Student: The target is a CHRD domain-containing protein from Pedobacter, or possibly one domain of it.

Target sequence: MNLFTLKRHCLMPALALLFFSSCKKDTYTSDVFVKKQWKVDLSASKVLPAISGRTDHAVAMVYLMDNMEVHYDIYFDKALENNDAPGNAKIFLGTETTSGAVFIDLKTPAFNAERESSGSVPVDAATASKLQSEKIYLQISSAQQPNGLVRGQLN

Starting minibinder: QKEKPTPEEQKFLFALLAIKALDKSEDKDAYIRAIKKAAKIAKRLVASGQKERYQKYLDKYEKYLQ

Predicted starting complex, target first:
């Protein structure tokens, strides 16, 4: 029997199933491998060019995962002013004082009644590397501020 | 192949990650919000028939829903 042939046989998935049959599903975070995480405070005062008359604020948790996905949880901590409605979130290249190109479109689902939106997007290795090294910021648009309502720096 | 979490279970896992990430932060409102989110999701998961796995989290966190 050839050692190399047997090692690469299709039965490898079956061996993994044997281990699963003896274990409960783990609900702890041990199965989720985070490479890097950010807590981002987004405020209207950080939008460039400046917008006036807005004090909206959001909090985002952003995670770069081992499986090459970016996961995000975003919420507004109070109702948007002026009966506004939150729009899409994007990560941009740029510093605290510059505005740059779209880096990652998060394609955020509609915010729910608790003013929350969450999801995941795939990234390639180059994007994952830039997430960890480039000056980047998160910005959320709104119906009344389509160019950005709240902004916060990640790096 | 390991079982893949449902979308609701995935939301719960990230709520737990947020609790861990915010545990020592100065933003206590974000920390409490993450706990409340975990408690609400755990409550739904228990109600949907997954009591064995998620009841312990509901027991731990449900006081924050008061």
């Amino acid at each position: 029997m050839n050692l190399f042939t047997l090692k690469r046989h299709c039965l490898m998935p079956a061996l993994a199933l044997l281990f699963f049959s003896s274990c409960k599903k783990d609900t702890y975070t041990s199965d989720v491998f985070v490479k890097k995480q950010w807590k981002v405070d987004l405020s209207a005062s950080k939008v460039l060019p400046a917008i006036s008359g807005r004090t909206d604020h959001a909090v985002a948790m952003v995670y770069l995962m081992d499986n090459m996905e970016v996961h995000y949880d975003i919420y507004f901590d109070k109702a948007l002013e002026n009966n506004d409605a939150p729009g899409n979130a994007k990560i941009f290249l740029g510093t605290e004082t510059t505005s740059g190109a779209v880096f990652i479109d998060l394609k955020t689902p509609a915010f729910n009644a608790e003013r929350e939106s969450s999801g995941s997007v795939p990234v390639d290795a180059a994007t994952a590397s830039k997430l960890q090294s480039e000056k980047i910021y998160l910005q959320i648009s709104s119906a009344q501020q389509p160019n950005g309502l709240v902004r916060g720096q990640l790096n | 192949q390991k079982e893949k979490p449902t979308p609701e279970e995935q939301k719960f896992l990230f709520a737990l990650l947020a609790i861990k990430a915010l545990d020592k932060s100065e933003d206590k409102d974000a920390y409490i919000r993450a706990i409340k989110k975990a408690a609400k999701i755990a409550k739904r998961l228990v109600a949907s028939g997954q009591k064995e796995r998620y009841q312990k989290y509901l027991d731990k966190y449900e006081k924050y829903l008061q």

Tutor: Every structure and every effect on binding we discuss comes from computation, not experiment.

Student: Would D27E be a step backward for this binder?

Tutor: Yes, predicted binding worsens. The binder's Asp27, in a loop, forms a salt bridge with the target's Lys39 while lying near the like charge of its Asp41. Glutamate, one carbon longer, keeps both the attraction and the repulsion. The binder moves and even picks up contacts with the target's Tyr63, Lys39 and Tyr75, so the contacts don't explain the loss. The starting design remains the parent, the best so far, on which the next mutant is built.

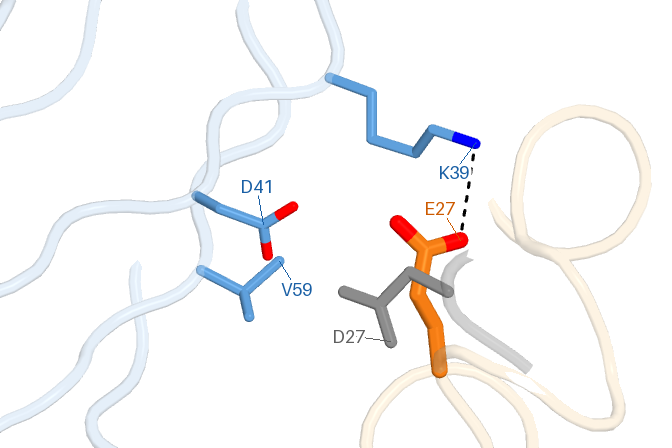
D27E beside the target's Lys39, Asp41 and Val59, with the old side chain in gray, the new one in orange and target residues in blue. In every panel, a dashed line is a polar contact in that particular model; only those that persist from model to model count as bonds in the text.

Student: Is R33F expected to be a gain-of-affinity substitution?

Tutor: No, it reduces predicted affinity. Arg33, in the binder's second helix, rests against the target's Tyr75, hydrogen-bonds to the backbone of Glu114 and forms a salt bridge with Glu116. Phenylalanine keeps only the Tyr75 contact. As the binder resettles, its Lys40 pairs with Glu116, but its Leu17 and Leu22 each lose some packing. I infer that this site favors arginine's charged, hydrogen-bonding tip as well as its nonpolar stem. Arg33 stays.

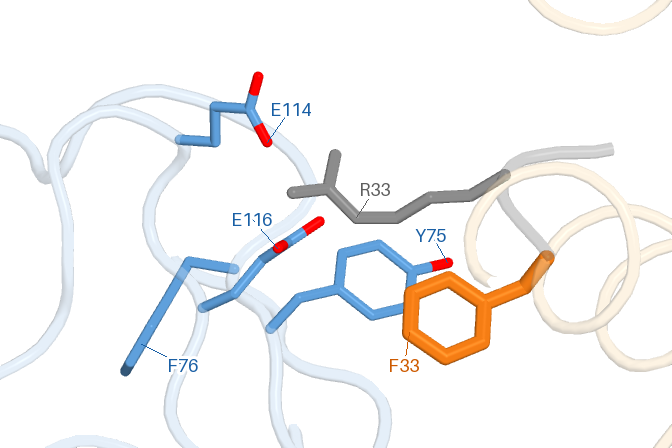
R33F with the target's Tyr75, Phe76, Glu114 and Glu116.

Student: How's predicted binding affected by A30G?

Tutor: Negatively, so we keep alanine. Ala30, also in the second helix, only grazes the target's Tyr75, and glycine does the same. The binder's Asp27 even escapes the target's Asp41, so the contacts offer no explanation. Glycine's flexibility tends to destabilize helices, which may be the cost here.

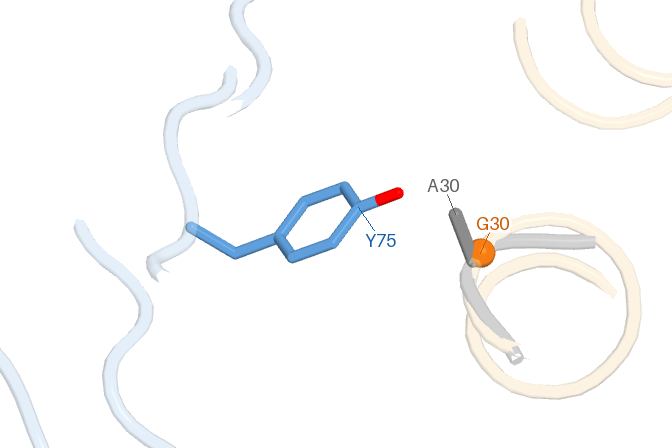
A30G next to the target's Tyr75.

Student: Would Y54F set the binder back?

Tutor: No, the prediction is more like standing still. Tyr54, in the third helix, lies against the target's Thr27, whereas phenylalanine, lacking the hydroxyl, finds no lasting partner. Meanwhile the binder's Leu13 gains the target's Tyr28, and its Leu17 loses the target's Val34. Either these changes cancel or the Thr27 contact is worth little. The parent is unchanged.

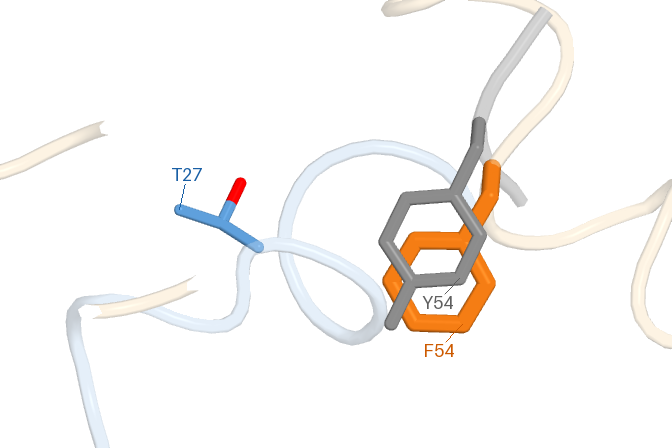
Y54F near the target's Thr27.

Student: Does E3L bring a gain in computed affinity?

Tutor: No, it is about the same. Glu3, in the loop at the binder's N-terminus, has no consistent contact with the target, and leucine merely brushes the target's Tyr28. A hydrophobic side chain probably earns little where it buries so little surface. We leave Glu3 in place.

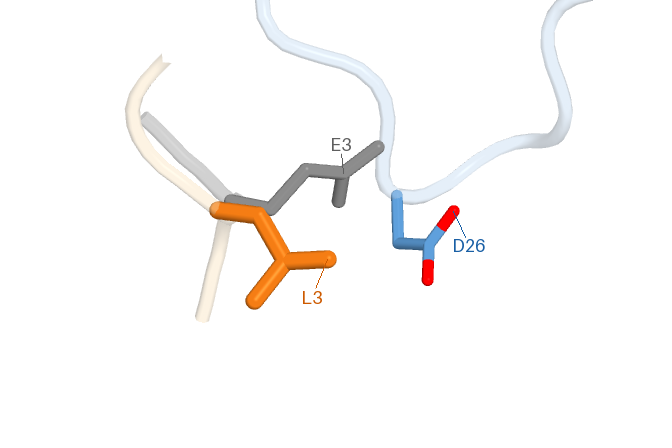
E3L with the target's Asp26.

Student: How's binding affected by L17F, A18V and R33L together?

Tutor: Very negatively in the prediction, and the mutant is dropped. In the parent's first helix, Leu17 nestles against the target's Val34 and Tyr63, and the backbone of Ala18 hydrogen-bonds to that tyrosine. The mutant has no reliable bound arrangement, so I can't describe new contacts. Bulkier side chains at 17 and 18 might crowd Tyr63, and leucine can't supply Arg33's polar bonds, but the blame can't be divided.

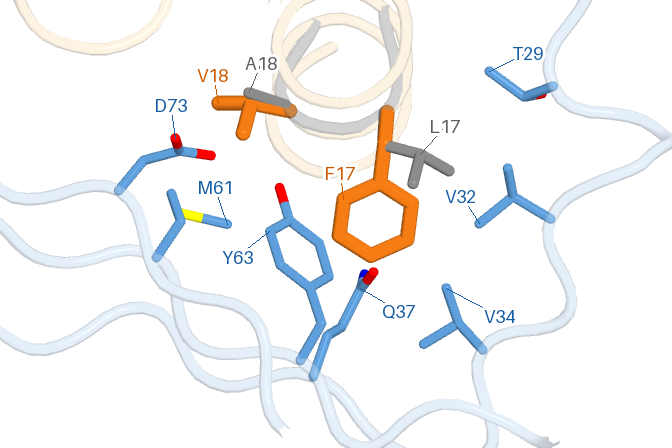
L17F and A18V among the target's Val34, Gln37, Met61 and Tyr63.

Student: Would combining F14I, L22M and R53V be a step backward?

Tutor: Yes, predicted binding worsens greatly. The binder's Phe14 spreads its ring across the target's Tyr63, Met65 and His71. Leu22, further along the first helix, meets the target's Lys39 and Met61, and Arg53, in the third, leans on its Thr27. With all three replaced, the binder has no dependable position on the target. Losing the broad ring could matter, though this mutant doesn't isolate it. We keep the parent.

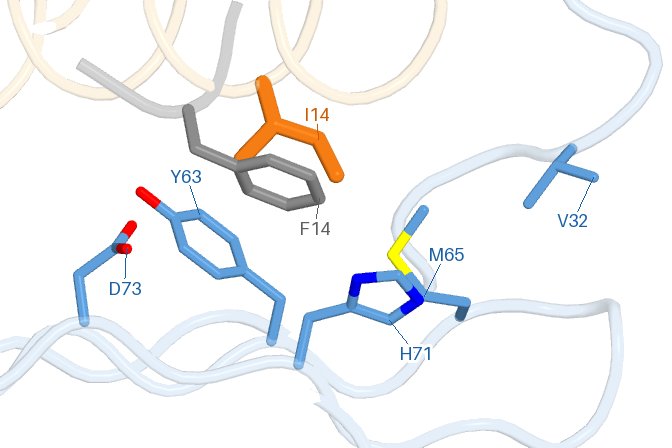
F14I with the target's Tyr63, Met65 and His71.

Student: Is R33I predicted to raise affinity?

Tutor: No, it lowers it. The binder docks differently, with Ile33 against the target's Lys39 and Met61, and arginine's contacts with Tyr75, Glu114 and Glu116 are gone. Like phenylalanine, isoleucine offers neither a charge nor a side-chain hydrogen bond. Both results suggest that Arg33 helps anchor the second helix at this acidic patch, and it is retained.

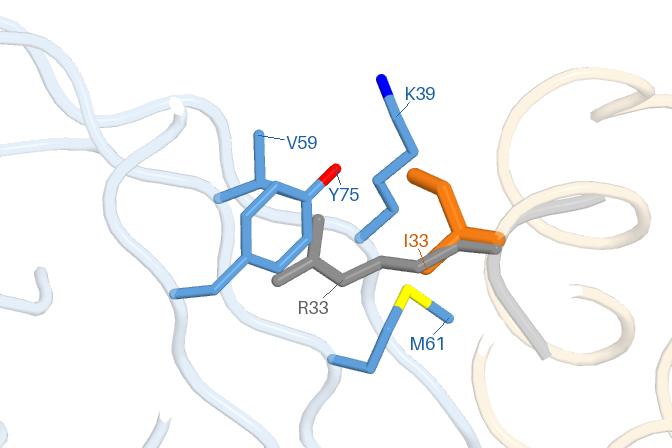
R33I with the target's Lys39, Val59, Met61 and Tyr75.

Student: What does L17Y do to modelled binding?

Tutor: It weakens it, so Leu17 stays. Tyrosine touches the same target residues, Val34 and Tyr63, but the binder is displaced and its Arg33 loses the hydrogen bond to the backbone of the target's Glu114. Perhaps making room for the larger ring disturbs the fit further along the interface.

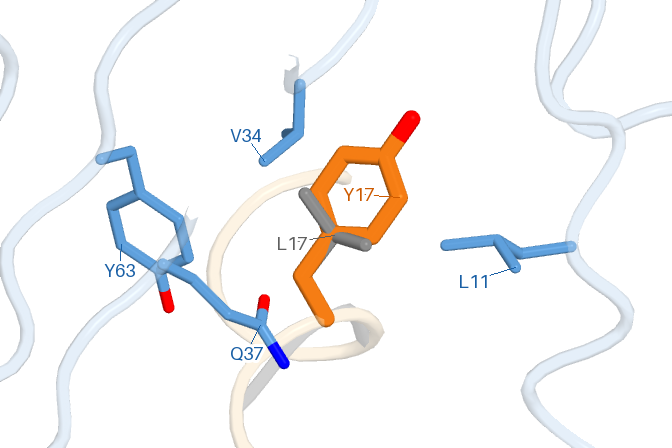
L17Y beside the target's Val34, Gln37 and Tyr63.

Student: Would F12Q, L17N and Y54R together be a step backward?

Tutor: Yes, a large one in the prediction, with no trustworthy docking to inspect. The binder's Phe12 has no regular target partner, though it might support the first helix within the fold. Asn17 puts a polar amide where leucine meets the target's Val34 and Tyr63, and Arg54 replaces the ring beside its Thr27 with a charge. Any of these could contribute, and none is carried forward.

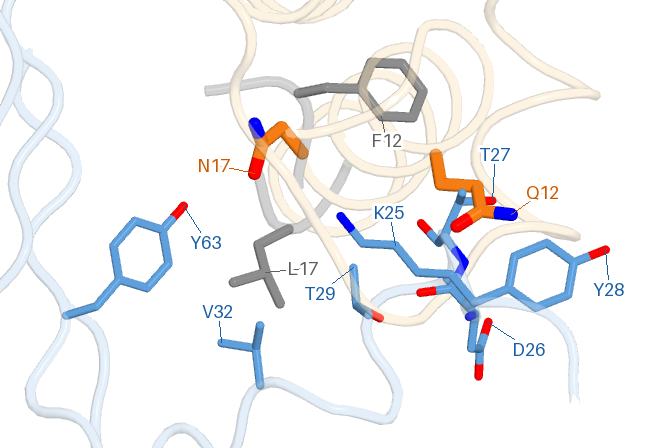
L17N and F12Q with the target's Thr27, Tyr28, Val32 and Tyr63.

Student: Is A18S a gain-of-affinity substitution in the model?

Tutor: Yes, predicted affinity improves. Ala18 hydrogen-bonds to the target's Tyr63 only through its backbone. Serine preserves that bond and adds one from its own hydroxyl, with very little extra bulk. That is the likely source of the gain, which comes even though the binder's Arg33 ends up near the like charge of the target's Arg115. This mutant becomes the parent.

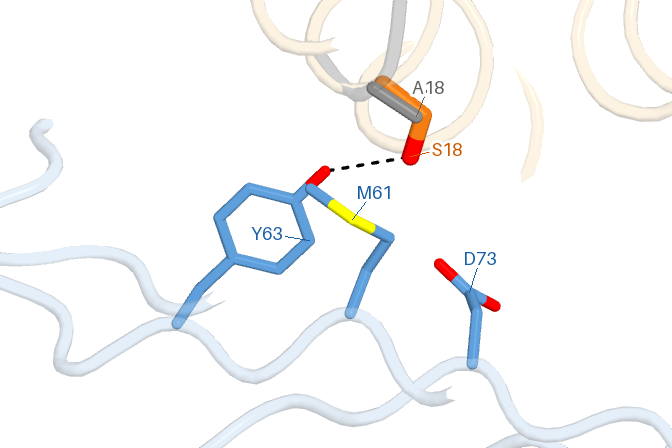
A18S with the target's Met61, Tyr63 and Asp73.

Student: How's binding affected by E3D?

Tutor: It isn't, really, according to the prediction. Aspartate keeps the charge on a shorter side chain and goes from glutamate's lack of contact to a faint touch on the target's Tyr28. Since leucine is also neutral here, binder position 3 seems peripheral. The parent keeps Glu3.

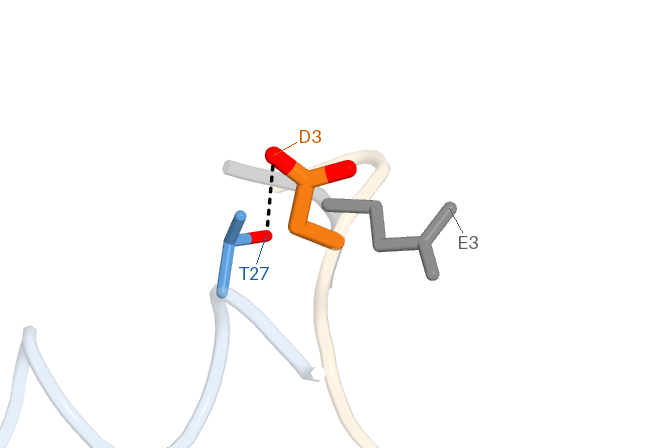
E3D near the target's Thr27.

Student: Would the binder lose ground with F14N, S18F and Y54M?

Tutor: Yes, predicted binding is far worse, and no convincing complex emerges. Asn14 gives up the ring that covers the target's Tyr63, Met65 and His71. Phe18 swaps the hydroxyl bonded to Tyr63 for a large nonpolar group. Met54 replaces a tyrosine that, in this parent, just skims the target's Tyr28. I suspect the first two replacements, since both disturb the region around Tyr63, but neither is tested alone. The parent stands.

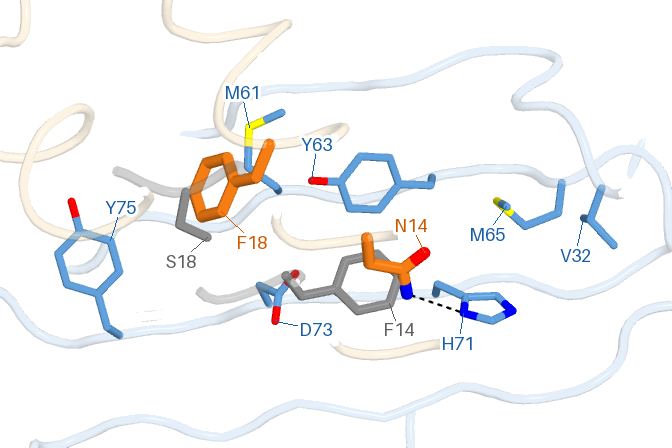
F14N and S18F among the target's Met61, Tyr63, Met65, His71 and Asp73.

Student: Do K2R, L17G and K40D add up to a predicted gain in affinity?

Tutor: No, they reduce it sharply, leaving the binder's placement uncertain. Its Lys2 makes only glancing contact with the target's Ser30 and Asp31, and arginine conserves the charge. Gly17, however, removes the side chain that meets the target's Val34 and Tyr63, and Asp40 reverses the charge of a second-helix lysine paired with the target's Glu114. Lost packing, a floppier helix and repulsion are all plausible causes that we can't separate. The mutant is discarded.

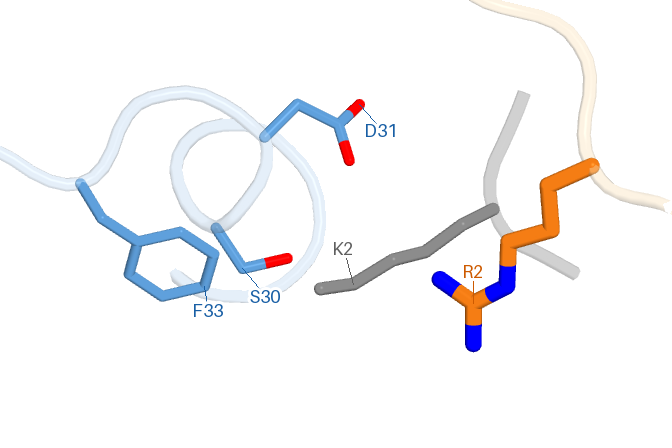
K2R with the target's Ser30, Asp31 and Phe33.

Student: How's predicted binding affected by K2P, S18N and S25L?

Tutor: Positively, and all three pass into the new parent. Pro2 gives up lysine's faint contacts with the target's Ser30 and Asp31. Asn18 keeps the backbone and side-chain hydrogen bonds to the target's Tyr63, while its longer reach adds a bond to Asp73 and packing against Met61. An amide can both donate and accept hydrogen bonds, which suits those neighbors. At the end of the first helix, Leu25 meets the target's Lys39, where serine has no steady contact. Positions 18 and 25 both look helpful, but the credit belongs to the set.

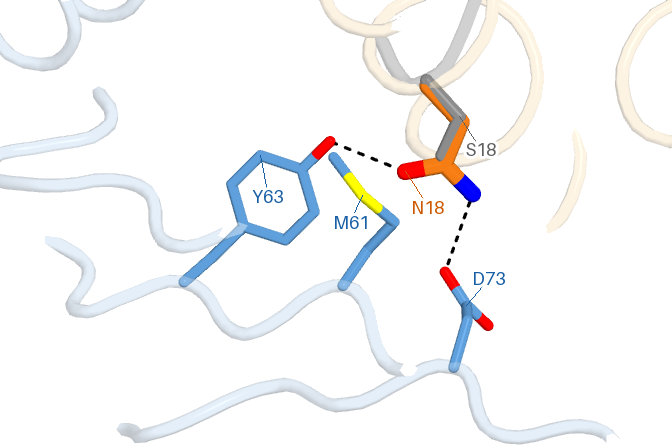
S18N with the target's Met61, Tyr63 and Asp73.

Student: Would F14Y be a step backward?

Tutor: No, predicted binding more or less holds still. Tyrosine keeps phenylalanine's contact with the target's His71 but loses Tyr63 and Met65. Elsewhere, the binder's Leu17 regains the target's Val34, and its Arg33 moves clear of the target's Arg115, which may compensate. The added hydroxyl seems tolerated without any net benefit, so Phe14 stays.

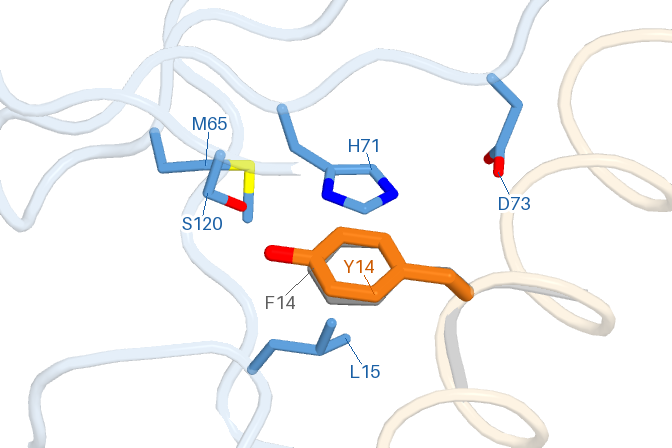
F14Y with the target's Met65, His71 and Asp73.

Student: Is A21S expected to improve affinity?

Tutor: No, predicted affinity is essentially unchanged. Ala21, in the first helix, lightly touches the target's Gln37 and Met61. Serine hydrogen-bonds to Gln37 and Tyr63 and sits against the tyrosine. The binder's Leu17 also gains the target's Val34, and its Arg53 bonds to the target's Tyr28, but Asn18 loses its backbone bond to Tyr63. That loss, along with the cost of stripping water from a hydroxyl, may offset the additions. We keep Ala21.

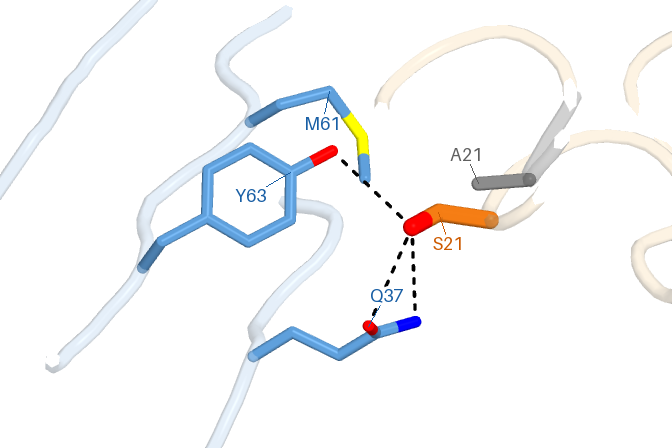
A21S with the target's Gln37, Met61 and Tyr63.

Student: How's binding affected by A34F?

Tutor: Positively, in the prediction, and the replacement is kept. Ala34, in the binder's second helix, makes no lasting contact with the target. Phenylalanine reaches the target's Met61, Asp73 and Tyr75, all on strands. The ring probably fills space that alanine leaves empty, and methionine and tyrosine are good partners for an aromatic group. Because this is a single replacement, the gain can be assigned to it.

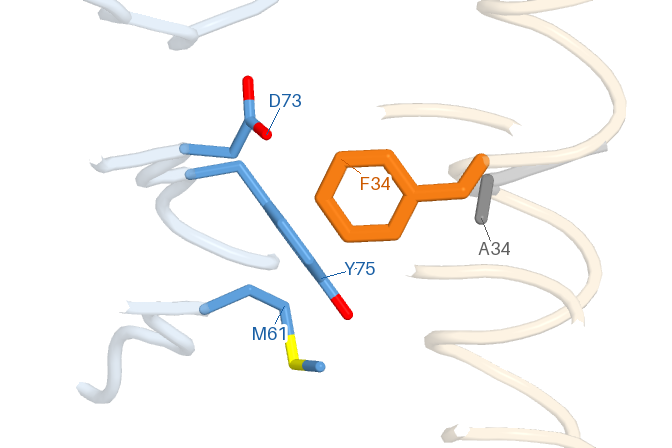
A34F with the target's Met61, Asp73 and Tyr75.

Student: Which design comes out best overall?

Tutor: The A34F mutant, which differs from the start by K2P, A18N, S25L and A34F. It is predicted to bind far better than the starting design, and its interface is modelled with confidence.

Final sequence: QPEKPTPEEQKFLFALLNIKALDKLEDKDAYIRFIKKAAKIAKRLVASGQKERYQKYLDKYEKYLQ

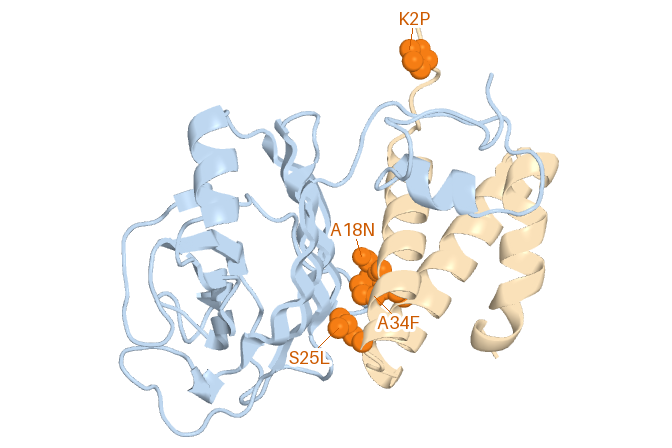
The whole final complex, with the target in pale blue, the binder in pale orange and the side chains that differ from the start as orange spheres.

Student: So what does this target want from a binder?

Tutor: The predictions favor two helices covering the target's strands around Met61, Tyr63, Asp73 and Tyr75. On the binder's first helix, that means an aromatic ring at 14, leucine at 17, and a compact hydrogen-bonding side chain at 18 for the target's Tyr63, with asparagine also reaching Asp73. Leucines at 22 and 25 lie against the target's Lys39, although neither is tested alone.

On the second helix, they favor phenylalanine at 34 and arginine at 33, which combines packing against the target's Tyr75 with polar bonds to Glu114 and Glu116. The binder's Lys37 and Lys40 pair with the target's Asp73 and Glu114, and its loop residue Asp27 pairs with Lys39. The N-terminal loop, Leu13 and the third helix meet the target around Thr27 and Tyr28, where single replacements at binder positions 3 and 54 make little difference.

The predictions argue against nonpolar residues at 33, tyrosine at 17, glycine at 30 and glutamate at 27, and against replacing several interface residues at once when that sacrifices their packing or polar bonds. They favor keeping those contacts and extending side chains toward target surface that is still uncovered.